# Substitutions in a minibinder against UPF0102 protein A2Z27_00235

The target was the bacterial UPF0102 protein A2Z27_00235.

Target sequence: MVGKVNKKLSGKEGEDSAVNYLAGLGYKILHRNFRAGRKEIDIVALDGKELVFVEVKAGKSKEFGEPELRVDERKQKNLAEVAQKFLAETKLDFESCRFDVLGVDLETKMIVHYRGAFVLPEQE

Starting binder sequence: SVEEAAEEVRRLMRENGAESPRYERRIEELLEEAEAGASPEYVEAQLGLHYFFIAHKIRRRAAR

Modelled complex:
Amino acid sequence: MVGKVNKKLSGKEGEDSAVNYLAGLGYKILHRNFRAGRKEIDIVALDGKELVFVEVKAGKSKEFGEPELRVDERKQKNLAEVAQKFLAETKLDFESCRFDVLGVDLETKMIVHYRGAFVLPEQE
Amino acid sequence: SVEEAAEEVRRLMRENGAESPRYERRIEELLEEAEAGASPEYVEAQLGLHYFFIAHKIRRRAAR
Repeated sequence: MVGKVNKKLSGKEGEDSAVNYLAGLGYKILHRNFRAGRKEIDIVALDGKELVFVEVKAGKSKEFGEPELRVDERKQKNLAEVAQKFLAETKLDFESCRFDVLGVDLETKMIVHYRGAFVLPEQE
Repeated sequence: SVEEAAEEVRRLMRENGAESPRYERRIEELLEEAEAGASPEYVEAQLGLHYFFIAHKIRRRAAR
């Protein structure tokens, strides 16, 4: 099985691992691959009363550092636009929102979770 | 423009009695990012997200 993984399958495997991790923390998974046009958010979830938009970065990195998990300005813009569409459509009752980044090492299954990796309106 | 987007958020707050120091501070932070060289498209997208977040809170309050 080892020599047959391609990037498309690796991405799905990373997202599956991220979903399992978040569910294990007690998050309620609302959407996978929520789309607005050609752009999407990998996972939309609830952490209690907090709405969480999640970007998943998966690969074979042995150590995920902050530079590798940093979401650049262009990506942050795209995520903000998709999140705007979700907020315009949703009837969910929540108190705040945030963006998280999960780094998933596909070989070791280690996950690095950056909570509130970049800012939304709920920042204090 | 960034300035127009910021004014739209402020107008939303004013017109709906939803003015808040936290919401205003976020606007100011985003305007400071624009002055520091962040692209206008990025800042406008973040202000738009802030707009829809506040609009959602207003709608949920009214529905209760």

All structures were predicted, and the effect of each substitution was inferred from the modelled interface rather than measured.

## Binder helices 2 and 3

The first mutant, I54V, underperformed the starting design, the initial reference, in silico. I54 lay in binder helix 3 and had no stable contact with the target, yet with valine the complex could not be modelled with confidence. The contacts did not explain this result.

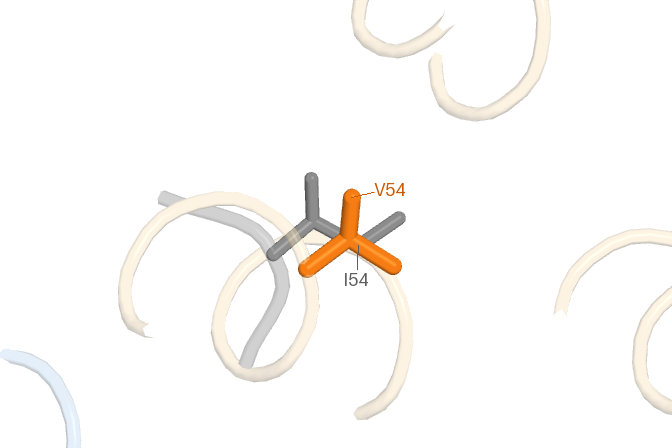
Close-up of I54V, with the old side chain in gray and the new one in orange; target residues, blue in close-ups, are here too distant to be drawn. In every panel, a dashed line is a polar contact in that particular model; only those that persist from model to model count as bonds in the text.

L49M was expected to reduce affinity. In the reference, this helix 3 leucine sat against target A80, A83, Q84, F99 and L120, a largely nonpolar patch, whereas the mutant had no reliable placement on the target. Methionine is also hydrophobic, but its longer, more flexible chain may have fitted the patch less well than branched leucine.

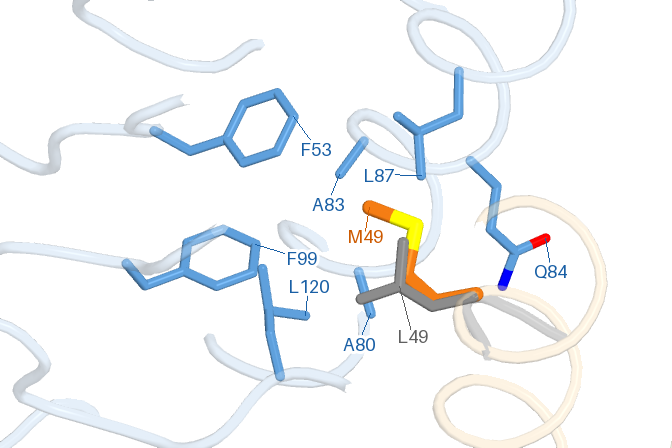
L49M laid onto the reference pose, with target F53, A80, A83, Q84, L87, F99 and L120.

E33L, in helix 2, outperformed the starting design by a wide margin in silico and became the reference. Neither glutamate nor leucine made a persistent target contact here, but the interface shifted elsewhere. Binder Y23 came to rest against target E124, and binder R26 gained contact with L120 and a salt bridge to E122, all in the target's C-terminal tail. Binder L49 lost contact with target A80 and L120, as did binder H50 with target P121. The benefit was presumably indirect: leucine favors helices and may have improved the binder's internal packing.

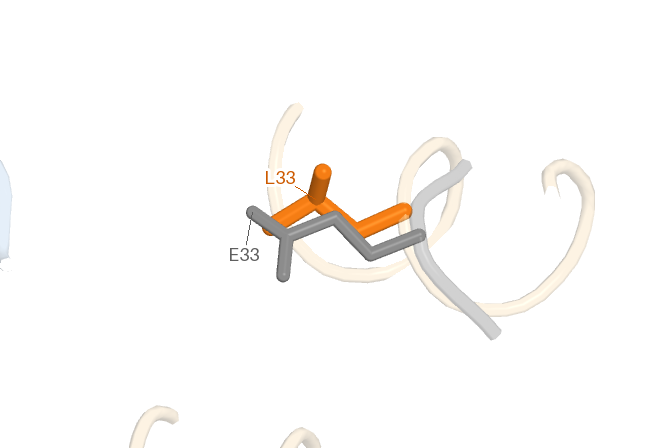
E33L, with no target residue near enough to be drawn.

## Aromatic positions and the target's tail

A large loss of affinity was predicted for F53H. Binder F53, in helix 3, had lain against target F94, the strand residues S96 and C97, and E122 and Q123 of the tail. With histidine, no dependable binding mode emerged, suggesting that a smaller, more polar ring could not replace the phenyl group among these segments.

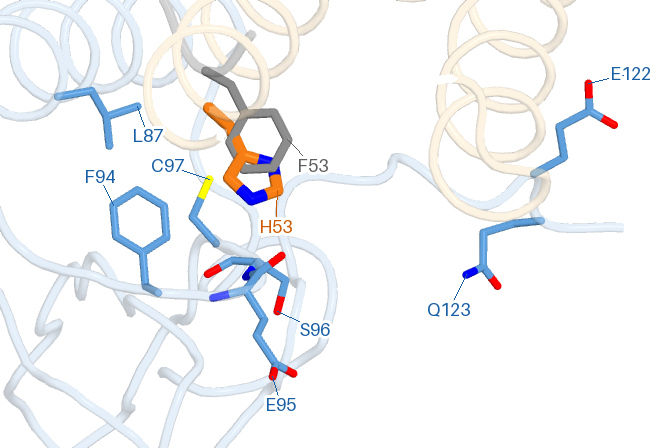
Binder F53H, with target L87, F94, E95, S96, C97, E122 and Q123.

Y42W strongly underperformed the reference in silico. Near the start of helix 3, the tyrosine had contacted target E73, Q76 and K77 and formed a hydrogen bond with Q76. The mutant could not be positioned confidently, so the bulkier indole appeared to be poorly accommodated in this sequence background.

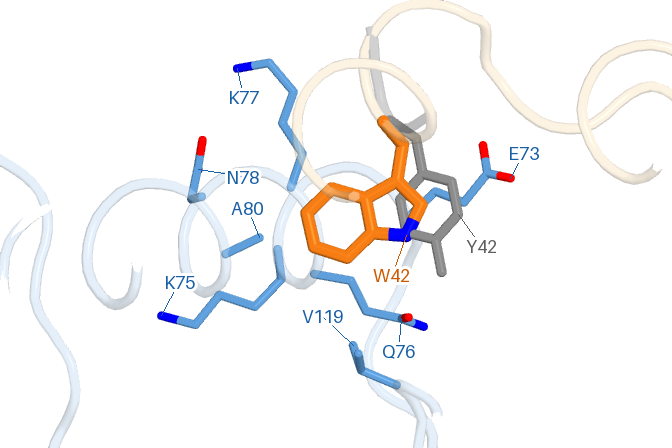
Y42W superimposed on the reference pose, with target residues including E73, Q76, K77 and V119.

L47F was expected to reduce affinity sharply. L47, also in helix 3, made no lasting contact with the target, and the mutant gave no well-defined complex. No direct contact accounted for the loss, although a larger ring might have disturbed packing between the binder's own helices.

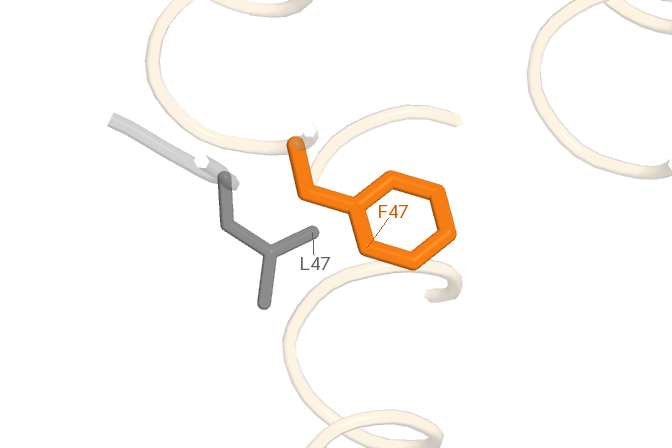
L47F, with no target residue within drawing distance.

With R26Y, the binder underperformed the reference severely in silico. The helix 2 arginine had leaned on target L120 and paired with the carboxylate of E122, while the tyrosine mutant's position on the target was uncertain. Tyrosine offers a packing surface but no positive charge, and it probably suited the acidic tail less well than a flexible, basic side chain.

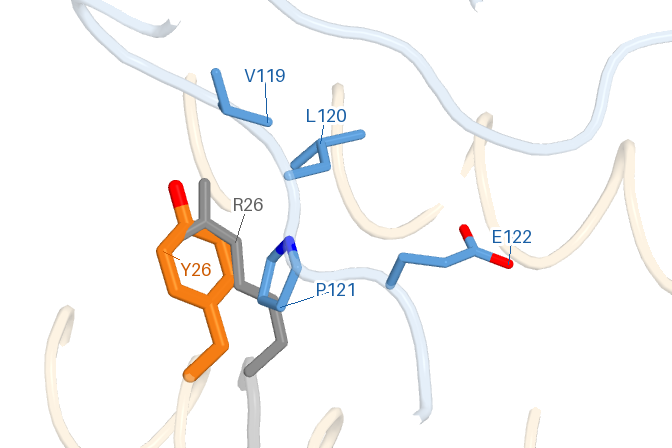
R26Y beside target V119, L120, P121 and E122.

## The first turns of helix 3 and the preceding loop

The double mutant Y42W+L47F was predicted to reduce affinity greatly. It replaced both the tyrosine that met target E73, Q76 and K77 and a leucine with no stable target partner, and it yielded no reliable complex. Each substitution had been unfavorable alone, and neither compensated for the other.

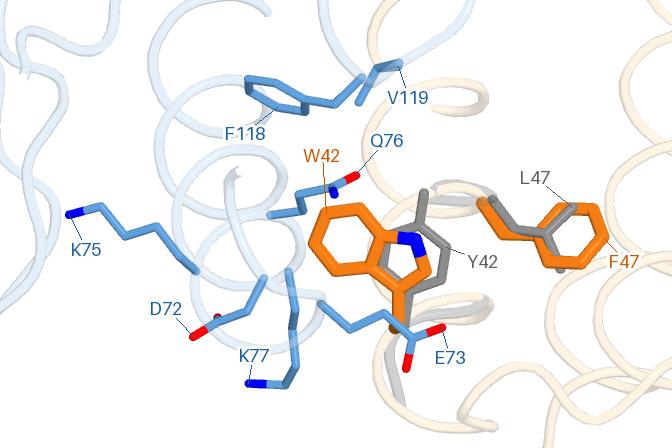
Y42W+L47F laid onto the reference pose, with target residues including E73, Q76, K77, F118 and V119.

A38R+Y42W outperformed the reference in silico, and both substitutions were carried forward with E33L. In the loop before helix 3, A38 had only grazed target E73, whereas the longer, positively charged R38 formed a salt bridge with it. Binder W42 kept the contact with E73 and the hydrogen bond to target Q76, though not the tyrosine's packing against Q76 and K77. Binder R59 also gained a hydrogen bond to the backbone of target A88. Because Y42W alone had fared so poorly against the same reference, A38R made the difference, perhaps by anchoring this end of the helix. A38R was not tested alone, so whether tryptophan added anything remained unknown.

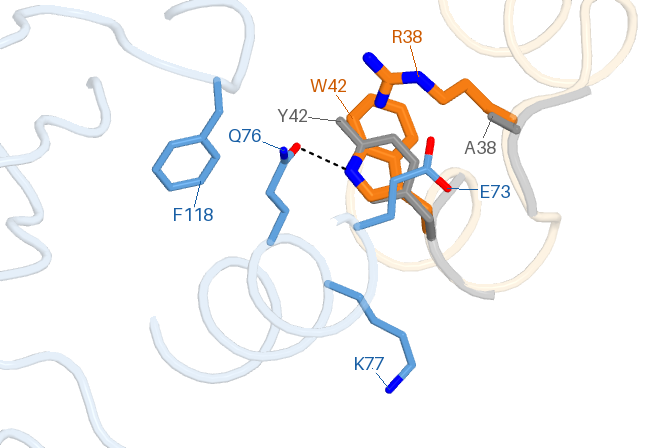
A38R+Y42W, with target E73, Q76, K77 and F118.

Introduced into the new reference, L47F underperformed heavily in silico. L47 still had no steady partner on the target, and phenylalanine again left the binding mode unresolved. The repeated result was consistent with a packing constraint within the binder.

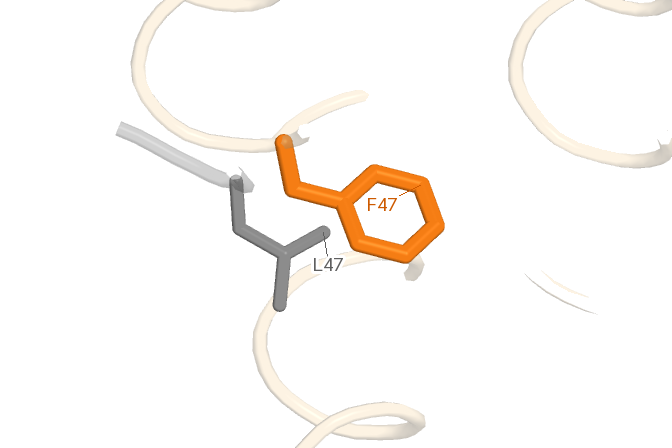
L47F, with no target residue close enough to appear.

W42F was expected to cause a large drop in affinity. The tryptophan had rested on target E73 and hydrogen-bonded to Q76, and the mutant could not be placed reliably. Unlike tyrosine and tryptophan, phenylalanine has no side-chain hydrogen-bond donor. The bond to Q76 may therefore have mattered, although Y42W alone had shown that having a donor was not sufficient.

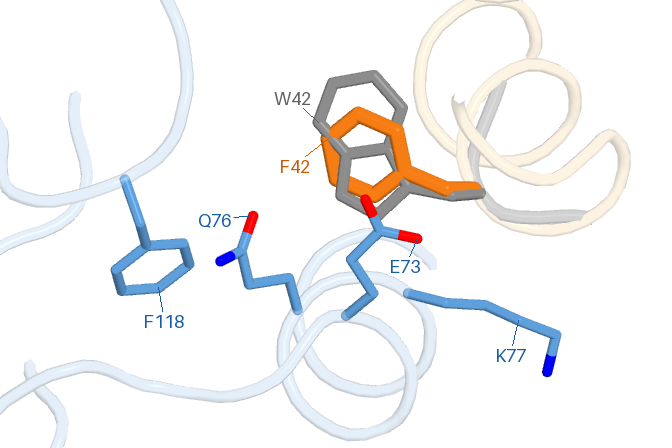
W42F overlaid on the reference pose, with target E73, Q76, K77 and F118.

## The central patch and the adjoining tail

In silico, L49F underperformed the reference by a large margin. Phenylalanine retained the leucine's contacts with target A83, Q84, L87 and F99 and also reached the target's F53, C97 and E122. Elsewhere, binder R38 gained packing against target E73, while binder R59 lost its hydrogen bond to the backbone of target A88. The ring may have crowded the patch even as it touched more of it. Together with L49M, this suggested that the site depended on leucine's shape as well as its hydrophobicity.

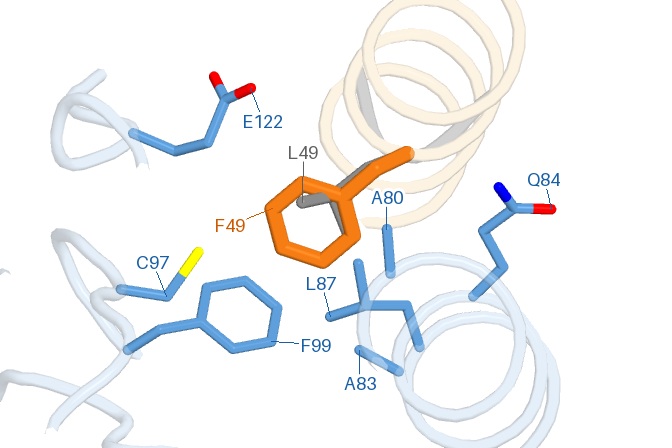
L49F among target A80, A83, Q84, L87, C97, F99 and E122.

Q46M was expected to enhance affinity and was incorporated into the reference. The helix 3 glutamine had only brushed target Q76, A80, V119 and E122. Methionine settled against Q76 and A80, and binder F53 gained a contact with target E124. A nonpolar chain of similar length plausibly matched the methyl group of A80 and the aliphatic part of Q76 better than an amide did.

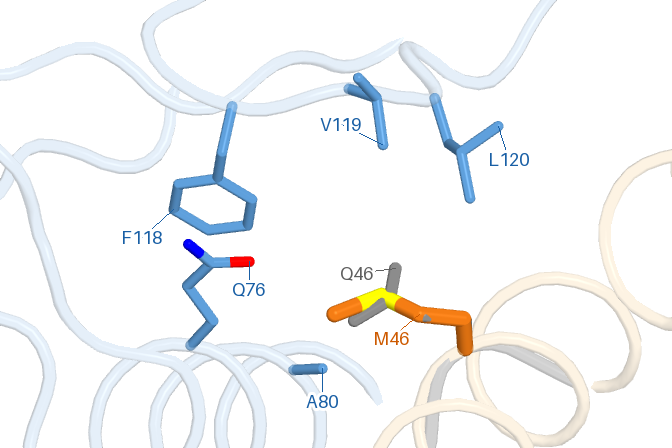
Q46M, with target Q76, A80, F118, V119 and L120.

R26K performed on a par with the reference in silico and was not retained. Like arginine in this background, lysine formed a salt bridge with target E122 and a hydrogen bond to the backbone of L120. Packing against L120 was lost, as was the contact between binder F53 and target E124, at little apparent cost. Set beside R26Y, this implied that a flexible, positively charged side chain mattered more than the guanidinium group itself.

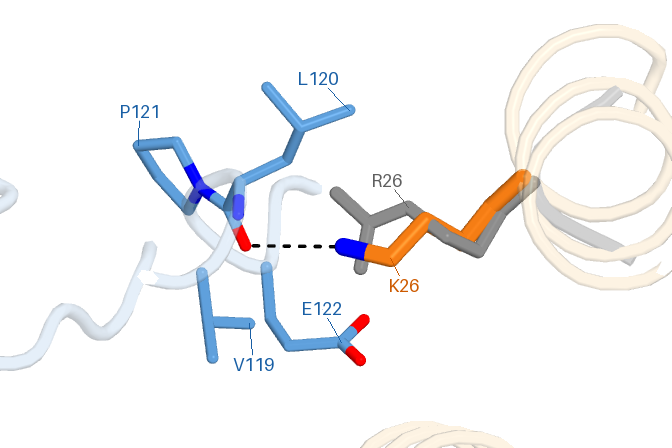
R26K next to target V119, L120, P121 and E122.

## Along helix 3 to the edges of the interface

W42H+F52V was predicted to reduce affinity substantially. Binder H42 kept the contact with target E73 and the hydrogen bond to Q76, and it packed against Q76 but no longer against V119. Binder V52 touched target Q84, L87 and A88, as F52 had. Although binder F53 gained a contact with target E95, polar links to the target's tail disappeared: the hydrogen bonds from binder R22 to the E124 backbone and from binder H50 to E122, and the salt bridge from binder R26 to E122. The smaller side chains may have changed how the binder was seated, but their individual effects could not be separated.

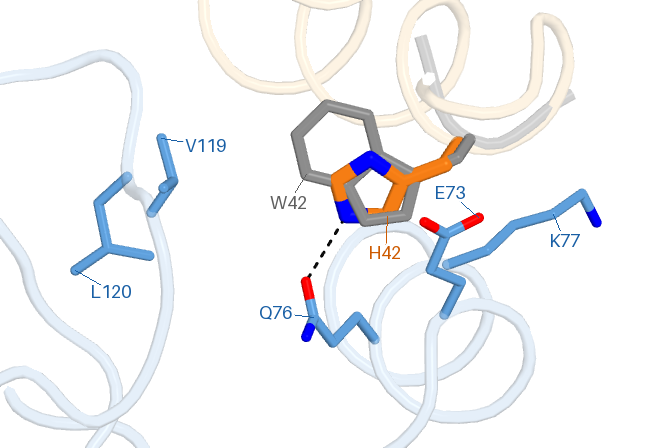
The W42H substitution, with target E73, Q76, K77, V119 and L120.

S39F+R60N underperformed in silico, leaving the reference unchanged. In the binder loop, S39 had made only glancing contact with target E73, and F39 lay against target R74 instead. Near the end of helix 3, R60 had packed against target K91, hydrogen-bonded to its backbone and formed a salt bridge with D93. The shorter, neutral N60 made only a hydrogen bond to the backbone of target L92. Binder W42 gained packing against target Q76, and binder F53 lost contact with target E124. Losing the salt bridge was a plausible cause, but neither substitution was tested alone.

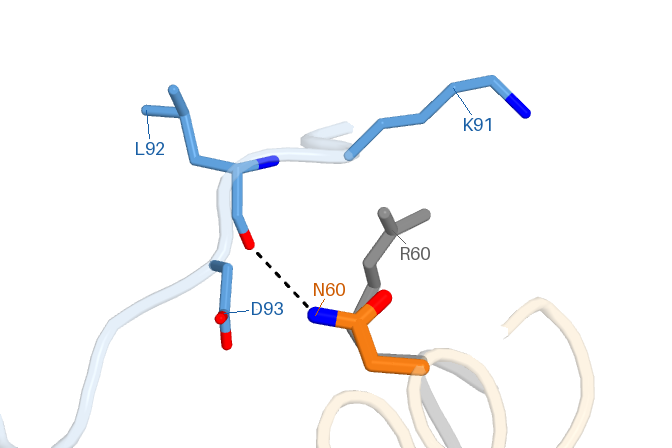
The R60N substitution, with target K91, L92 and D93.

## The whole interface

The best design overall was E33L+A38R+Y42W+Q46M. It far outperformed the starting design in silico, and its interface was predicted with confidence.

Final binder sequence: SVEEAAEEVRRLMRENGAESPRYERRIEELLELAEAGRSPEWVEAMLGLHYFFIAHKIRRRAAR

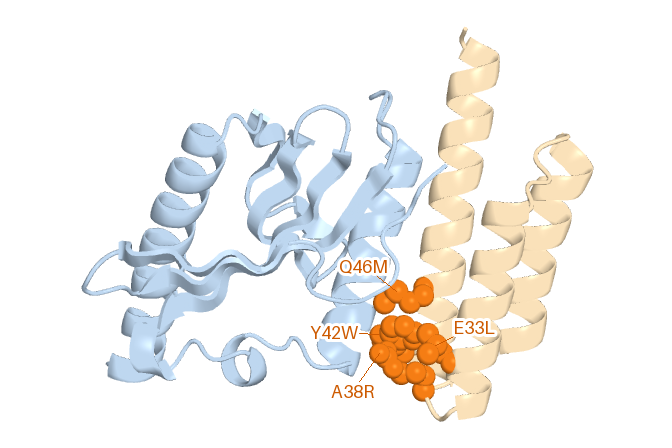
The final complex, with the target in pale blue, the binder in pale orange and the side chains that differ from the start as orange spheres.

The predictions favored a closely fitted hydrophobic face on binder helix 3. This comprised methionine at 46 against target Q76 and A80, leucine at 49 against A83, Q84 and F99, and phenylalanine at 53 between F94, S96, C97 and the tail. Binder F52 covered target Q84, L87 and A88, although it was never varied alone. Position 42 appeared to suit an aromatic residue able to hydrogen-bond to target Q76, either tyrosine or, when accompanied by R38, tryptophan.

Around this face, the predictions favored basic binder residues opposite the target's acidic ones: arginine at 38 for E73, arginine or lysine at 26 for E122 and, less certainly, arginine at 60 for D93. Leucine was preferred at binder positions 33 and 47 despite making no stable target contact. The predictions argued against methionine or phenylalanine at 49, histidine at 53, tyrosine at 26, phenylalanine at 42 or 47, valine at 54, and the pairs W42H+F52V and S39F+R60N.